User: Which surface of the target, a PqqD family protein from a Flavobacteriaceae bacterium, does this 92-residue minibinder cover?

Target sequence: MNKITKIKITKEEYKNISKYTAIPIGIVFLEEKKGCYLQGNKEDFEKLLDKLSNYFVEHGTDKKEEINAIGYNIERLIDKLSIIYDEN

Starting binder sequence: PRRRRRRARRSFRLIILLLEVLAKSEDEPTRERYELVIRRLIRRFAEEDDREAVAEVFKEFGDRIFEALSKLPDDVREYLEDLIERLIEALQ

The two are predicted to dock like this:
Amino acid sequence: MNKITKIKITKEEYKNISKYTAIPIGIVFLEEKKGCYLQGNKEDFEKLLDKLSNYFVEHGTDKKEEINAIGYNIERLIDKLSIIYDEN
Amino acid sequence: PRRRRRRARRSFRLIILLLEVLAKSEDEPTRERYELVIRRLIRRFAEEDDREAVAEVFKEFGDRIFEALSKLPDDVREYLEDLIERLIEALQ
């Protein structure tokens, strides 16, 4: 049973996600009057989260082992997308 | 204070996700890379100077971290559990 989840993001966040990874085909970007959203089922959002975690591991820290700007962007995106695991 | 709690919560969600990806990875170079990054994140978290904020987030998310750890191979799980338990003791 696939629940459809709609997650509010900014247009800038969408551009960043698209820069970091290919968005799973089952997730659609919606541009509406009140804002922008990603819409898809839990399994596709889990695939997106997996892809973002890979990008974080590859590019999210510098040689001093500190989180760089890309890493902080990904950390915030993961936090926002992780609402799929919240039971409401 | 409130900003530090949000930062700690955000860090926990990242650690949990990385642990879940690590648990299902069959590729040894990928696993080694994730283990290294997870260790770095735990150490950074241990160096957080607002101990009260960290402790509150551990109360909220601790069970989820240990659940994620339970899905790892025994040697990796034991190593990361020891690291996290030392962090918890340092917070006390």
């Amino acid at each position: 049973m696939n629940k459809i989840t709609k997650i509010k993001i900014t247009k800038e966040e969408y551009k960043n996600i698209s820069k970091y990874t290919a968005i799973p085909i089952g997730i659609v970007f919606l541009e509406e009057k009140k804002g922008c959203y990603l819409q898809g089922n839990k399994e596709d959002f889990e695939k997106l989260l997996d892809k973002l975690s890979n990008y974080f591991v590859e590019h999210g820290t510098d040689k001093k082992e500190e989180i760089n700007a890309i890493g902080y962007n990904i950390e915030r995106l993961i936090d926002k997308l992780s609402i799929i695991y919240d039971e409401n | 204070p409130r900003r530090r709690r949000r930062r700690a919560r955000r860090s926990f969600r990242l650690i949990i996700l990385l642990l879940e990806v690590l648990a299902k990875s069959e590729d040894e170079p990928t696993r080694e890379r994730y283990e290294l990054v997870i260790r770095r994140l735990i150490r950074r978290f241990a160096e957080e100077d607002d101990r009260e904020a960290v402790a509150e987030v551990f109360k909220e998310f601790g069970d989820r971290i240990f659940e994620a750890l339970s899905k790892l191979p025994d040697d990796v799980r034991e190593y990361l559990e020891d690291l996290i338990e030392r962090l918890i003791e340092a917070l006390q």

Model: Its first two helices lie across a mostly helical face. The target's L49, F56, V57, I67 and I78 offer nonpolar surface, with S53 and N54 alongside and the acidic D50, E58, E65, E75, D79 and D86 around them. All structures and binding effects here are computed, with no binder made or tested. Mutations are always in the binder, and each variant is compared with its parent, the best design so far.

User: Binder R10 lies against target E75, R76 and D79, forming a salt bridge with D79, while binder V37 rests on target F56 and V57. Does R10Y+V37A strengthen the binder's hold?

Model: No, predicted binding is far weaker, and no reliable pose emerges. Losing a charge pair and shrinking a nonpolar contact could each contribute.

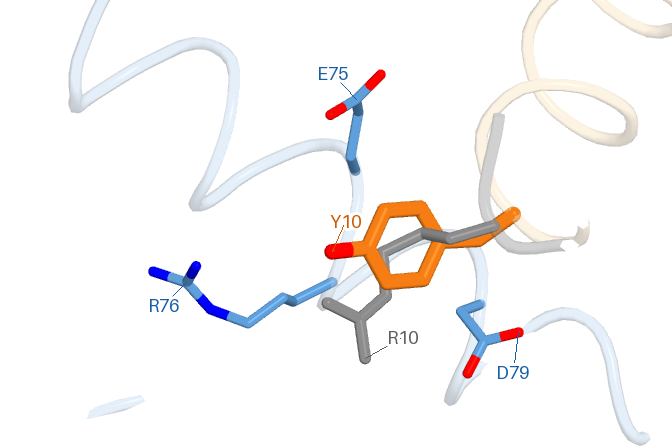
R10Y beside target E75, R76 and D79, with the old side chain gray, the new one orange and target residues blue. Dashes in these pictures mark polar contacts in a single prediction; the text follows the consensus of the predictions, so the two can differ.

User: Binder S11 hydrogen-bonds to target E75. How does S11G affect the bound state?

Model: Its predicted stability is essentially unaltered. Glycine only grazes E75, and binder L14 loses touch with that residue too, so the hydrogen bond seems dispensable.

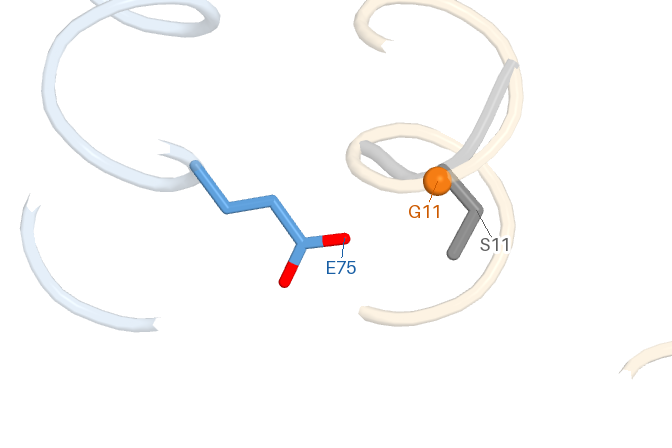
S11G beside target E75.

User: On the first helix, L14 contacts target F56 and E75, and L17 contacts target L49, S53 and I78. Does L14D+L17V bind better or worse?

Model: Far worse, by prediction, with no trustworthy pose. Burying an aspartate near target F56 and the acidic E75 is plausibly costly, though this variant cannot separate the mutations.

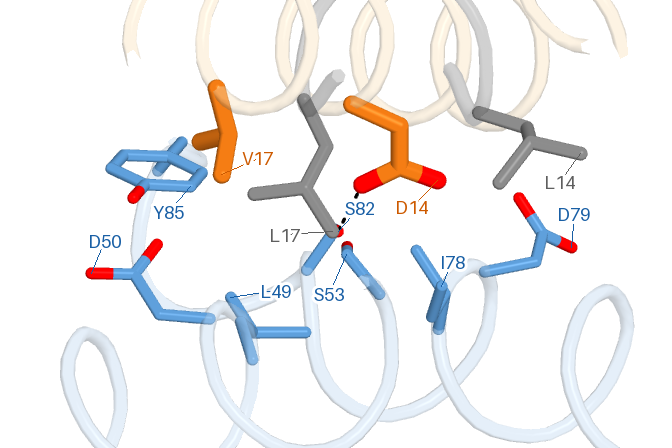
L17V and L14D with target L49, D50, S53, I78, D79, S82 and Y85.

User: Neither T30 on the second helix nor D82 on the fourth touches the target consistently. Good or bad for binding: T30Q+D82G?

Model: Good, in the predictions, and this becomes the parent. Q30 hydrogen-bonds to target N54, while G82 stays clear of the target and binder R44 loses its salt bridge to target E75. Glutamine's longer reach may help, but the gain belongs to the pair.

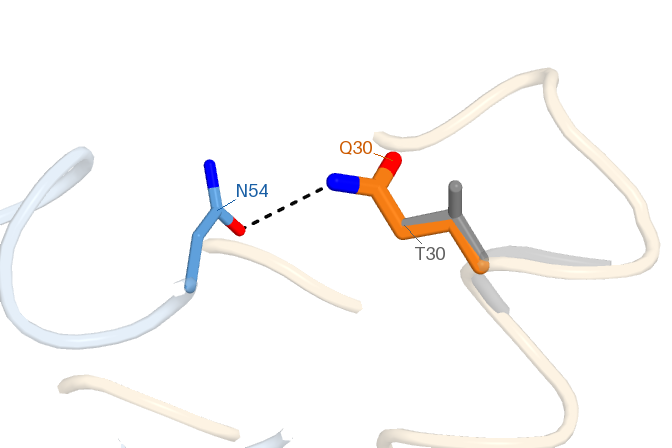
T30Q beside target N54.

User: Binder L14 and L17 sit on the patch around target F56 and I78. Is binding gained or reduced with L14H+L17W?

Model: Predicted binding is greatly reduced, and the binder docks differently. H14 hydrogen-bonds to target S53 and touches F56, while W17 lies against target F56, I67, Y72 and E75. The rings probably fit poorly in the original arrangement.

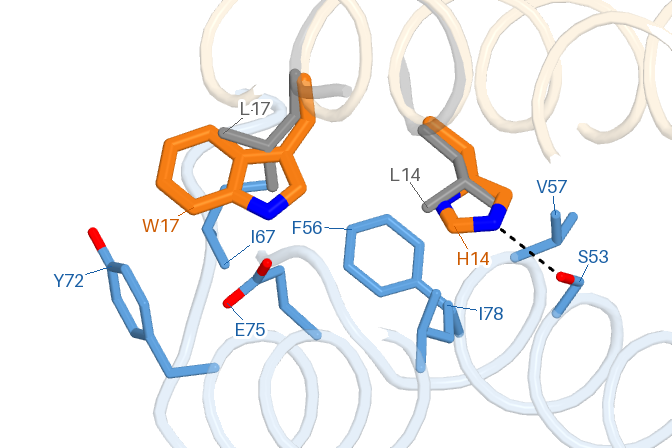
L17W and L14H near target S53, F56, I67, Y72 and E75, with the old binder laid onto the new pose.

User: R13, on the first helix, forms a salt bridge with target D79 and hydrogen-bonds to its backbone. Is R13F likely to make the binder stickier?

Model: No, binding is likely unchanged. F13 settles against target I78, S82 and Y85. Binder R9 and R40 gain salt bridges to target D86 and E66, while binder S11 and Y34 each lose a hydrogen bond. The new contacts may simply offset the lost ones.

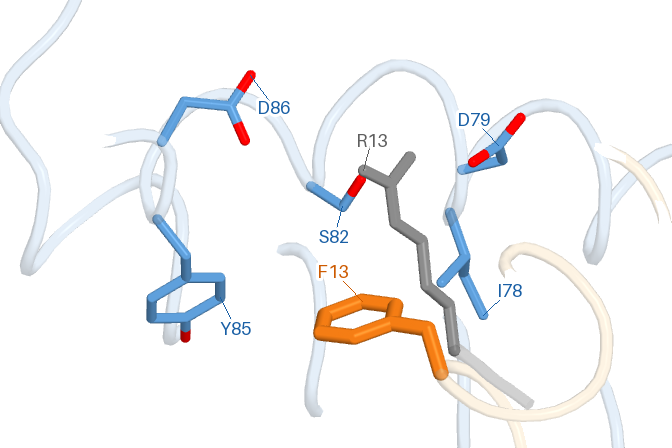
R13F among target I78, D79, S82, Y85 and D86.

User: Binder L17 still touches target L49, S53 and I78, and R40, on the second helix, pairs with target E65. Does L17A+R40L tighten the hold?

Model: Yes, binding is predicted to strengthen, and both mutations join the parent. A17 touches only I78, L40 rests on E65 without a salt bridge, and binder R64 now reaches target Y85. A smaller residue at 17 might let the helix seat more comfortably, but neither mutation is isolated.

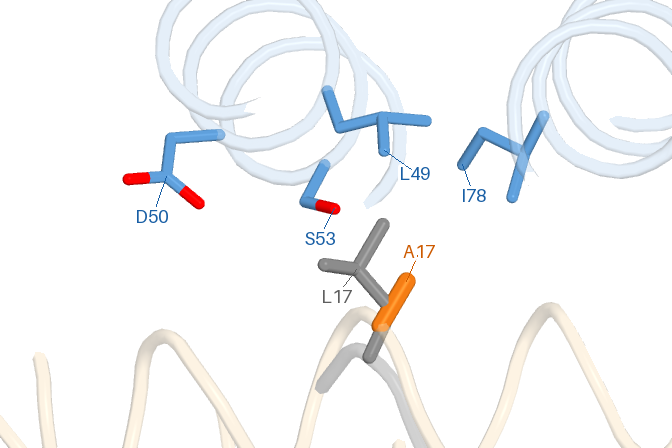
L17A with target L49, D50, S53 and I78.

User: Binder R33 contacts target V57 and hydrogen-bonds to its backbone, and binder L40 leans on target E65. What does R33E+L40F do to the bound state?

Model: The modelled complex is destabilised, and the pose shifts. E33 moves to target K63, F40 meets target E66 and I67, and binder S11 and R13 lose hydrogen bonds. Reversing a charge near an acidic rim, adding bulk, or both could be responsible.

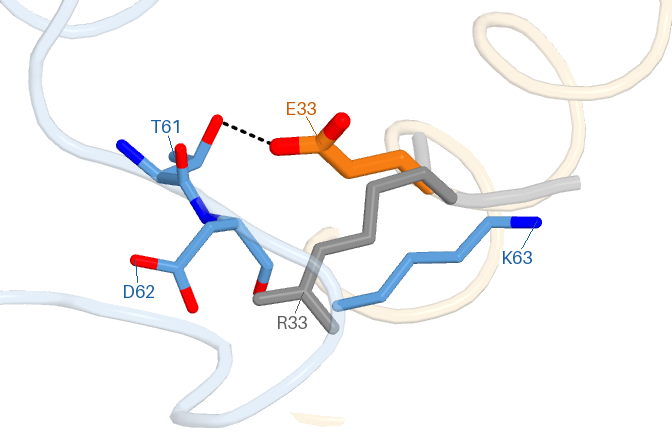
R33E near target T61, D62 and K63, with the old binder laid onto the new pose.

User: In this parent, R13 bridges to target D79 and D86 and touches target S82, while E20, on the same helix, has no lasting contact. Is R13S+E20N better or worse?

Model: The prediction is far worse, without a dependable pose. Serine cannot replace arginine's reach or charge, although E20N may also matter.

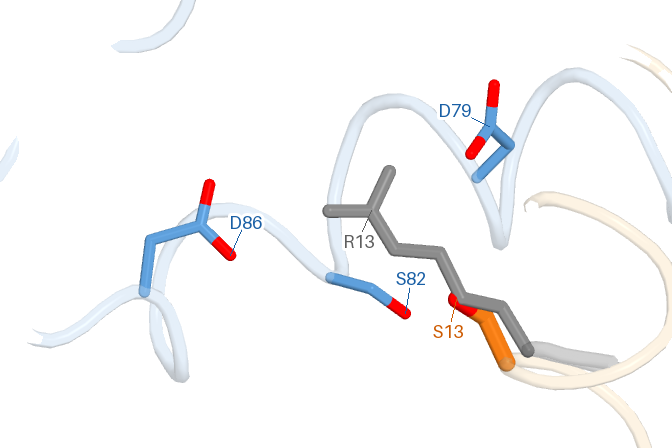
R13S near target D79, S82 and D86, with the variant laid onto the earlier design's pose.

User: With binder R13 on those same aspartates and V37 on target F56 and V57, is R13S+V37A good or bad?

Model: Bad for predicted binding. S13 hydrogen-bonds to D79 but forms no salt bridges, and A37 hardly reaches F56 or V57. Binder L18 and L41 also lose nonpolar contacts, suggesting a looser core.

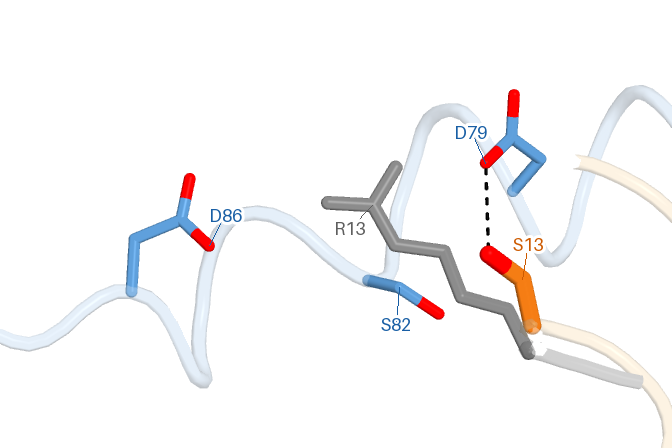
R13S beside target D79, S82 and D86.

User: V21, on the first helix, sits against target D50. Does V21L gain or reduce binding?

Model: It sharply reduces predicted binding, leaving no credible pose. As this is the only mutation, the likely reading is that the helix passes too close to the target here to accommodate leucine.

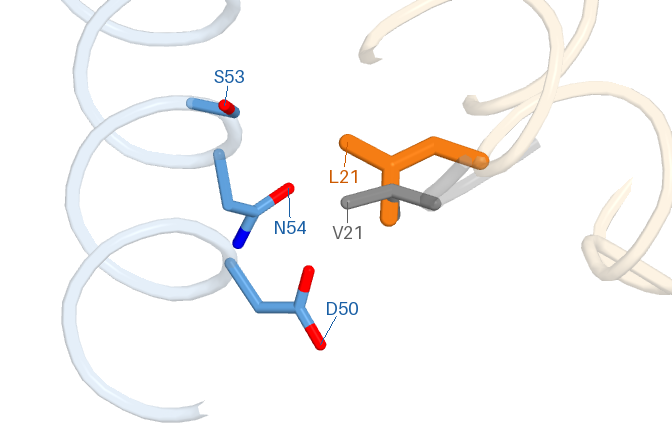
V21L near target D50, S53 and N54.

User: Binder L40 rests on target E65. Would L40Q be stickier?

Model: No, expect about the same binding. Q40 keeps the contact and adds a hydrogen bond to E65. At an exposed edge, that bond may be worth little more than the bonds to water it replaces.

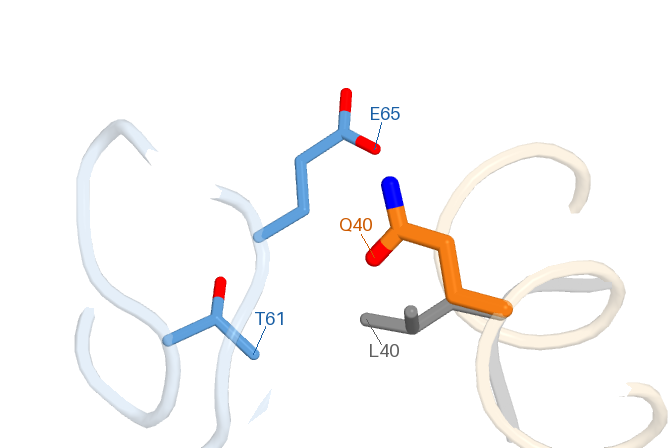
L40Q near target T61 and E65.

User: Binder R10 lies along target E75, R76 and D79. Does R10H strengthen binding?

Model: No, computed binding weakens greatly. H10 touches E75 and hydrogen-bonds to D79 but no longer reaches R76, and a new salt bridge from binder R64 to target D86 does not compensate. A long, positive side chain probably suits these acids better than a short, mostly neutral ring.

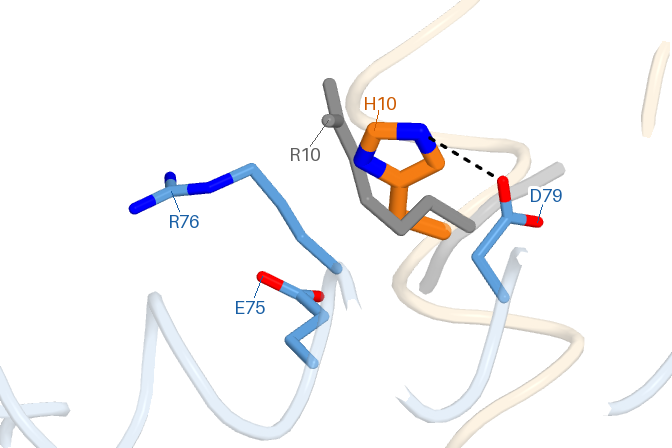
R10H with target E75, R76 and D79.

User: Binder A17 touches only target I78. How would you characterise the impact of A17V?

Model: The bound state is predicted to be stabilised, making this the parent. V17 still touches just I78, and binder Y34 gains a hydrogen bond to the backbone of target S53, though binder S11 loses its own to target E75. Valine probably fills the space more snugly than alanine. That also points to L14D as the likelier problem in L14D+L17V.

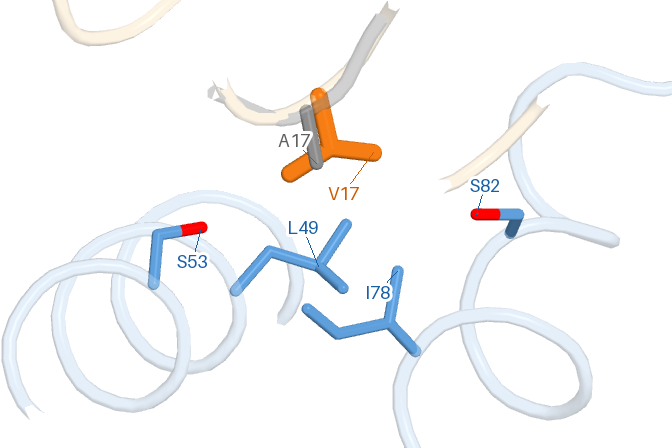
A17V among target L49, S53, I78 and S82.

User: Binder R13 still pairs with target D79 and D86. Tell me whether R13S alone leaves binding better or worse.

Model: Much worse, as modelled. S13 hydrogen-bonds to D79, but both salt bridges vanish, as does the one from binder R10. Binder R9 pairs with D79 instead, to little avail. Since phenylalanine was tolerated in an earlier parent, position 13 seems to need a large side chain, offering either charge pairing or broad contact.

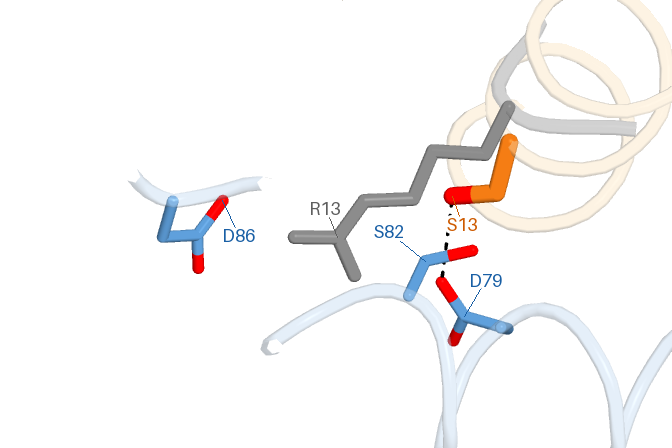
R13S with target D79, S82 and D86.

User: Binder V17 contacts target I78, and binder Q30 hydrogen-bonds to target N54. Is V17I+Q30F good or bad?

Model: The predictions say bad. I17 extends to target Y85 while keeping I78, but F30 only brushes N54. The lost hydrogen bond, crowding at 17, or both could explain it.

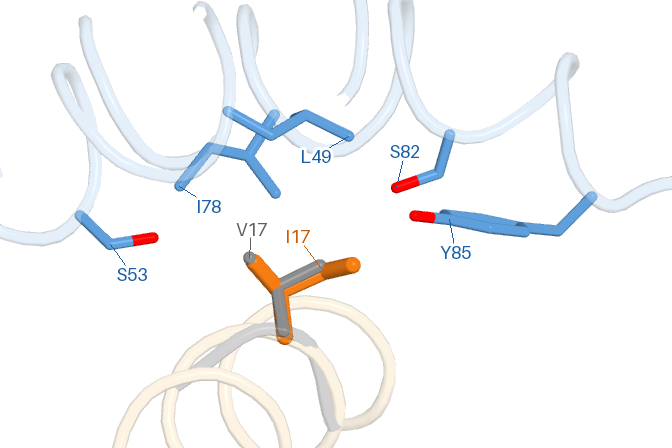
V17I among target L49, S53, I78, S82 and Y85.

User: R9, on the first helix, has no steady partner, while L41, on the second, contacts target F56 and I67. Is binding gained or reduced with R9K+L41M?

Model: Reduced, according to the prediction. K9 stays unengaged and M41 keeps both partners. Binder L18 loses target V57, while binder S11 and Y34 gain hydrogen bonds. Flexible methionine may fit less well, but the contacts give no clear explanation.

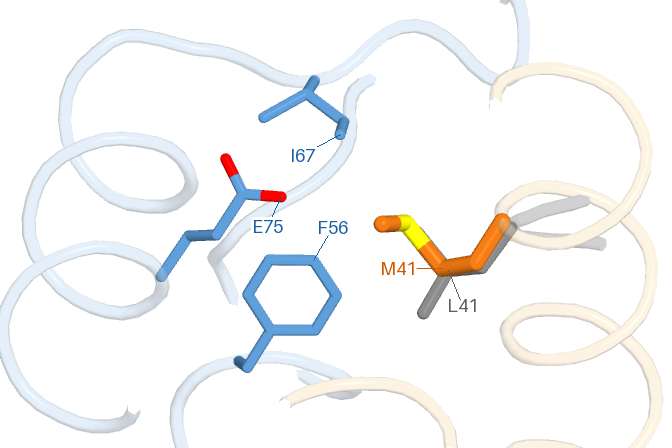
L41M beside target F56, I67 and E75.

User: Like R9, binder R39 on the second helix makes no consistent contact. Is R9K+R39E likely to be stickier?

Model: No, binding is likely unchanged, and neither new residue engages the target. R9K therefore looks harmless, which suggests L41M caused the previous loss.

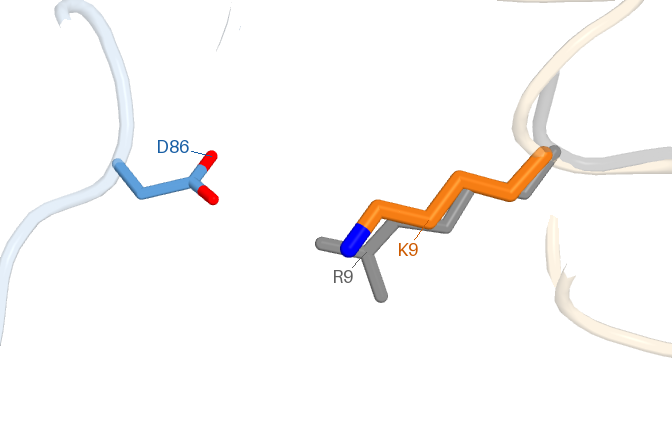
R9K near target D86.

User: R31, on the second helix, has no stable contact, and R64, on the third, touches target Y85. Does R31K+R64K strengthen the hold?

Model: No, predicted binding stays roughly where it was. Neither lysine contacts the target steadily, so the Y85 contact appears to add little.

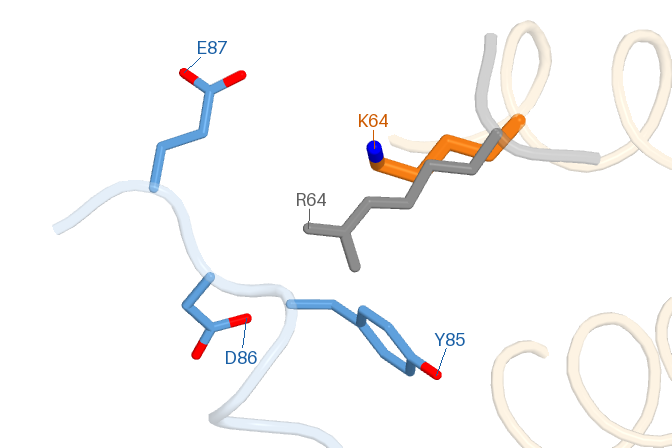
R64K near target Y85, D86 and E87.

User: Which design is best overall, and what does this target want from a binder?

Model: The best carries L17V+T30Q+R40L+D82G. It is predicted to bind far better than the start, with a confidently modelled interface.

Final binder sequence: PRRRRRRARRSFRLIIVLLEVLAKSEDEPQRERYELVIRLLIRRFAEEDDREAVAEVFKEFGDRIFEALSKLPDDVREYLEGLIERLIEALQ

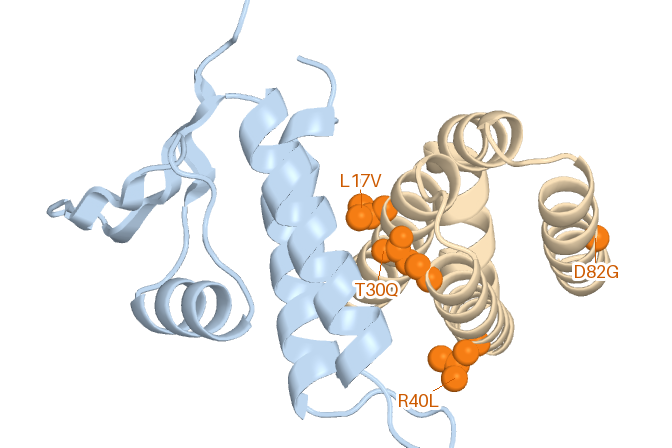
The final complex, with the target pale blue, the binder pale orange and the side chains that differ from the start as orange spheres.

The predictions favor a closely fitted nonpolar core: binder L14, L18, V37 and L41 around target F56, with valine at binder 17 against target I78 and at 21 against target D50. At the acidic rim, they favor arginine at binder 10 and 13, facing target D79 and, for R13, D86, although phenylalanine can stand in at 13. Binder Q30 and Y34 supply hydrogen bonds around target S53 and N54, though glutamine's own benefit is never isolated. Binder 11 tolerates glycine, and 40 takes leucine or glutamine.

They disfavor leucine at binder 21, histidine at 10 and serine at 13. With less certainty, because these mutations come in pairs, they also argue against charge or rings at 14, tryptophan at 17, glutamate at 33, alanine at 37 and methionine at 41.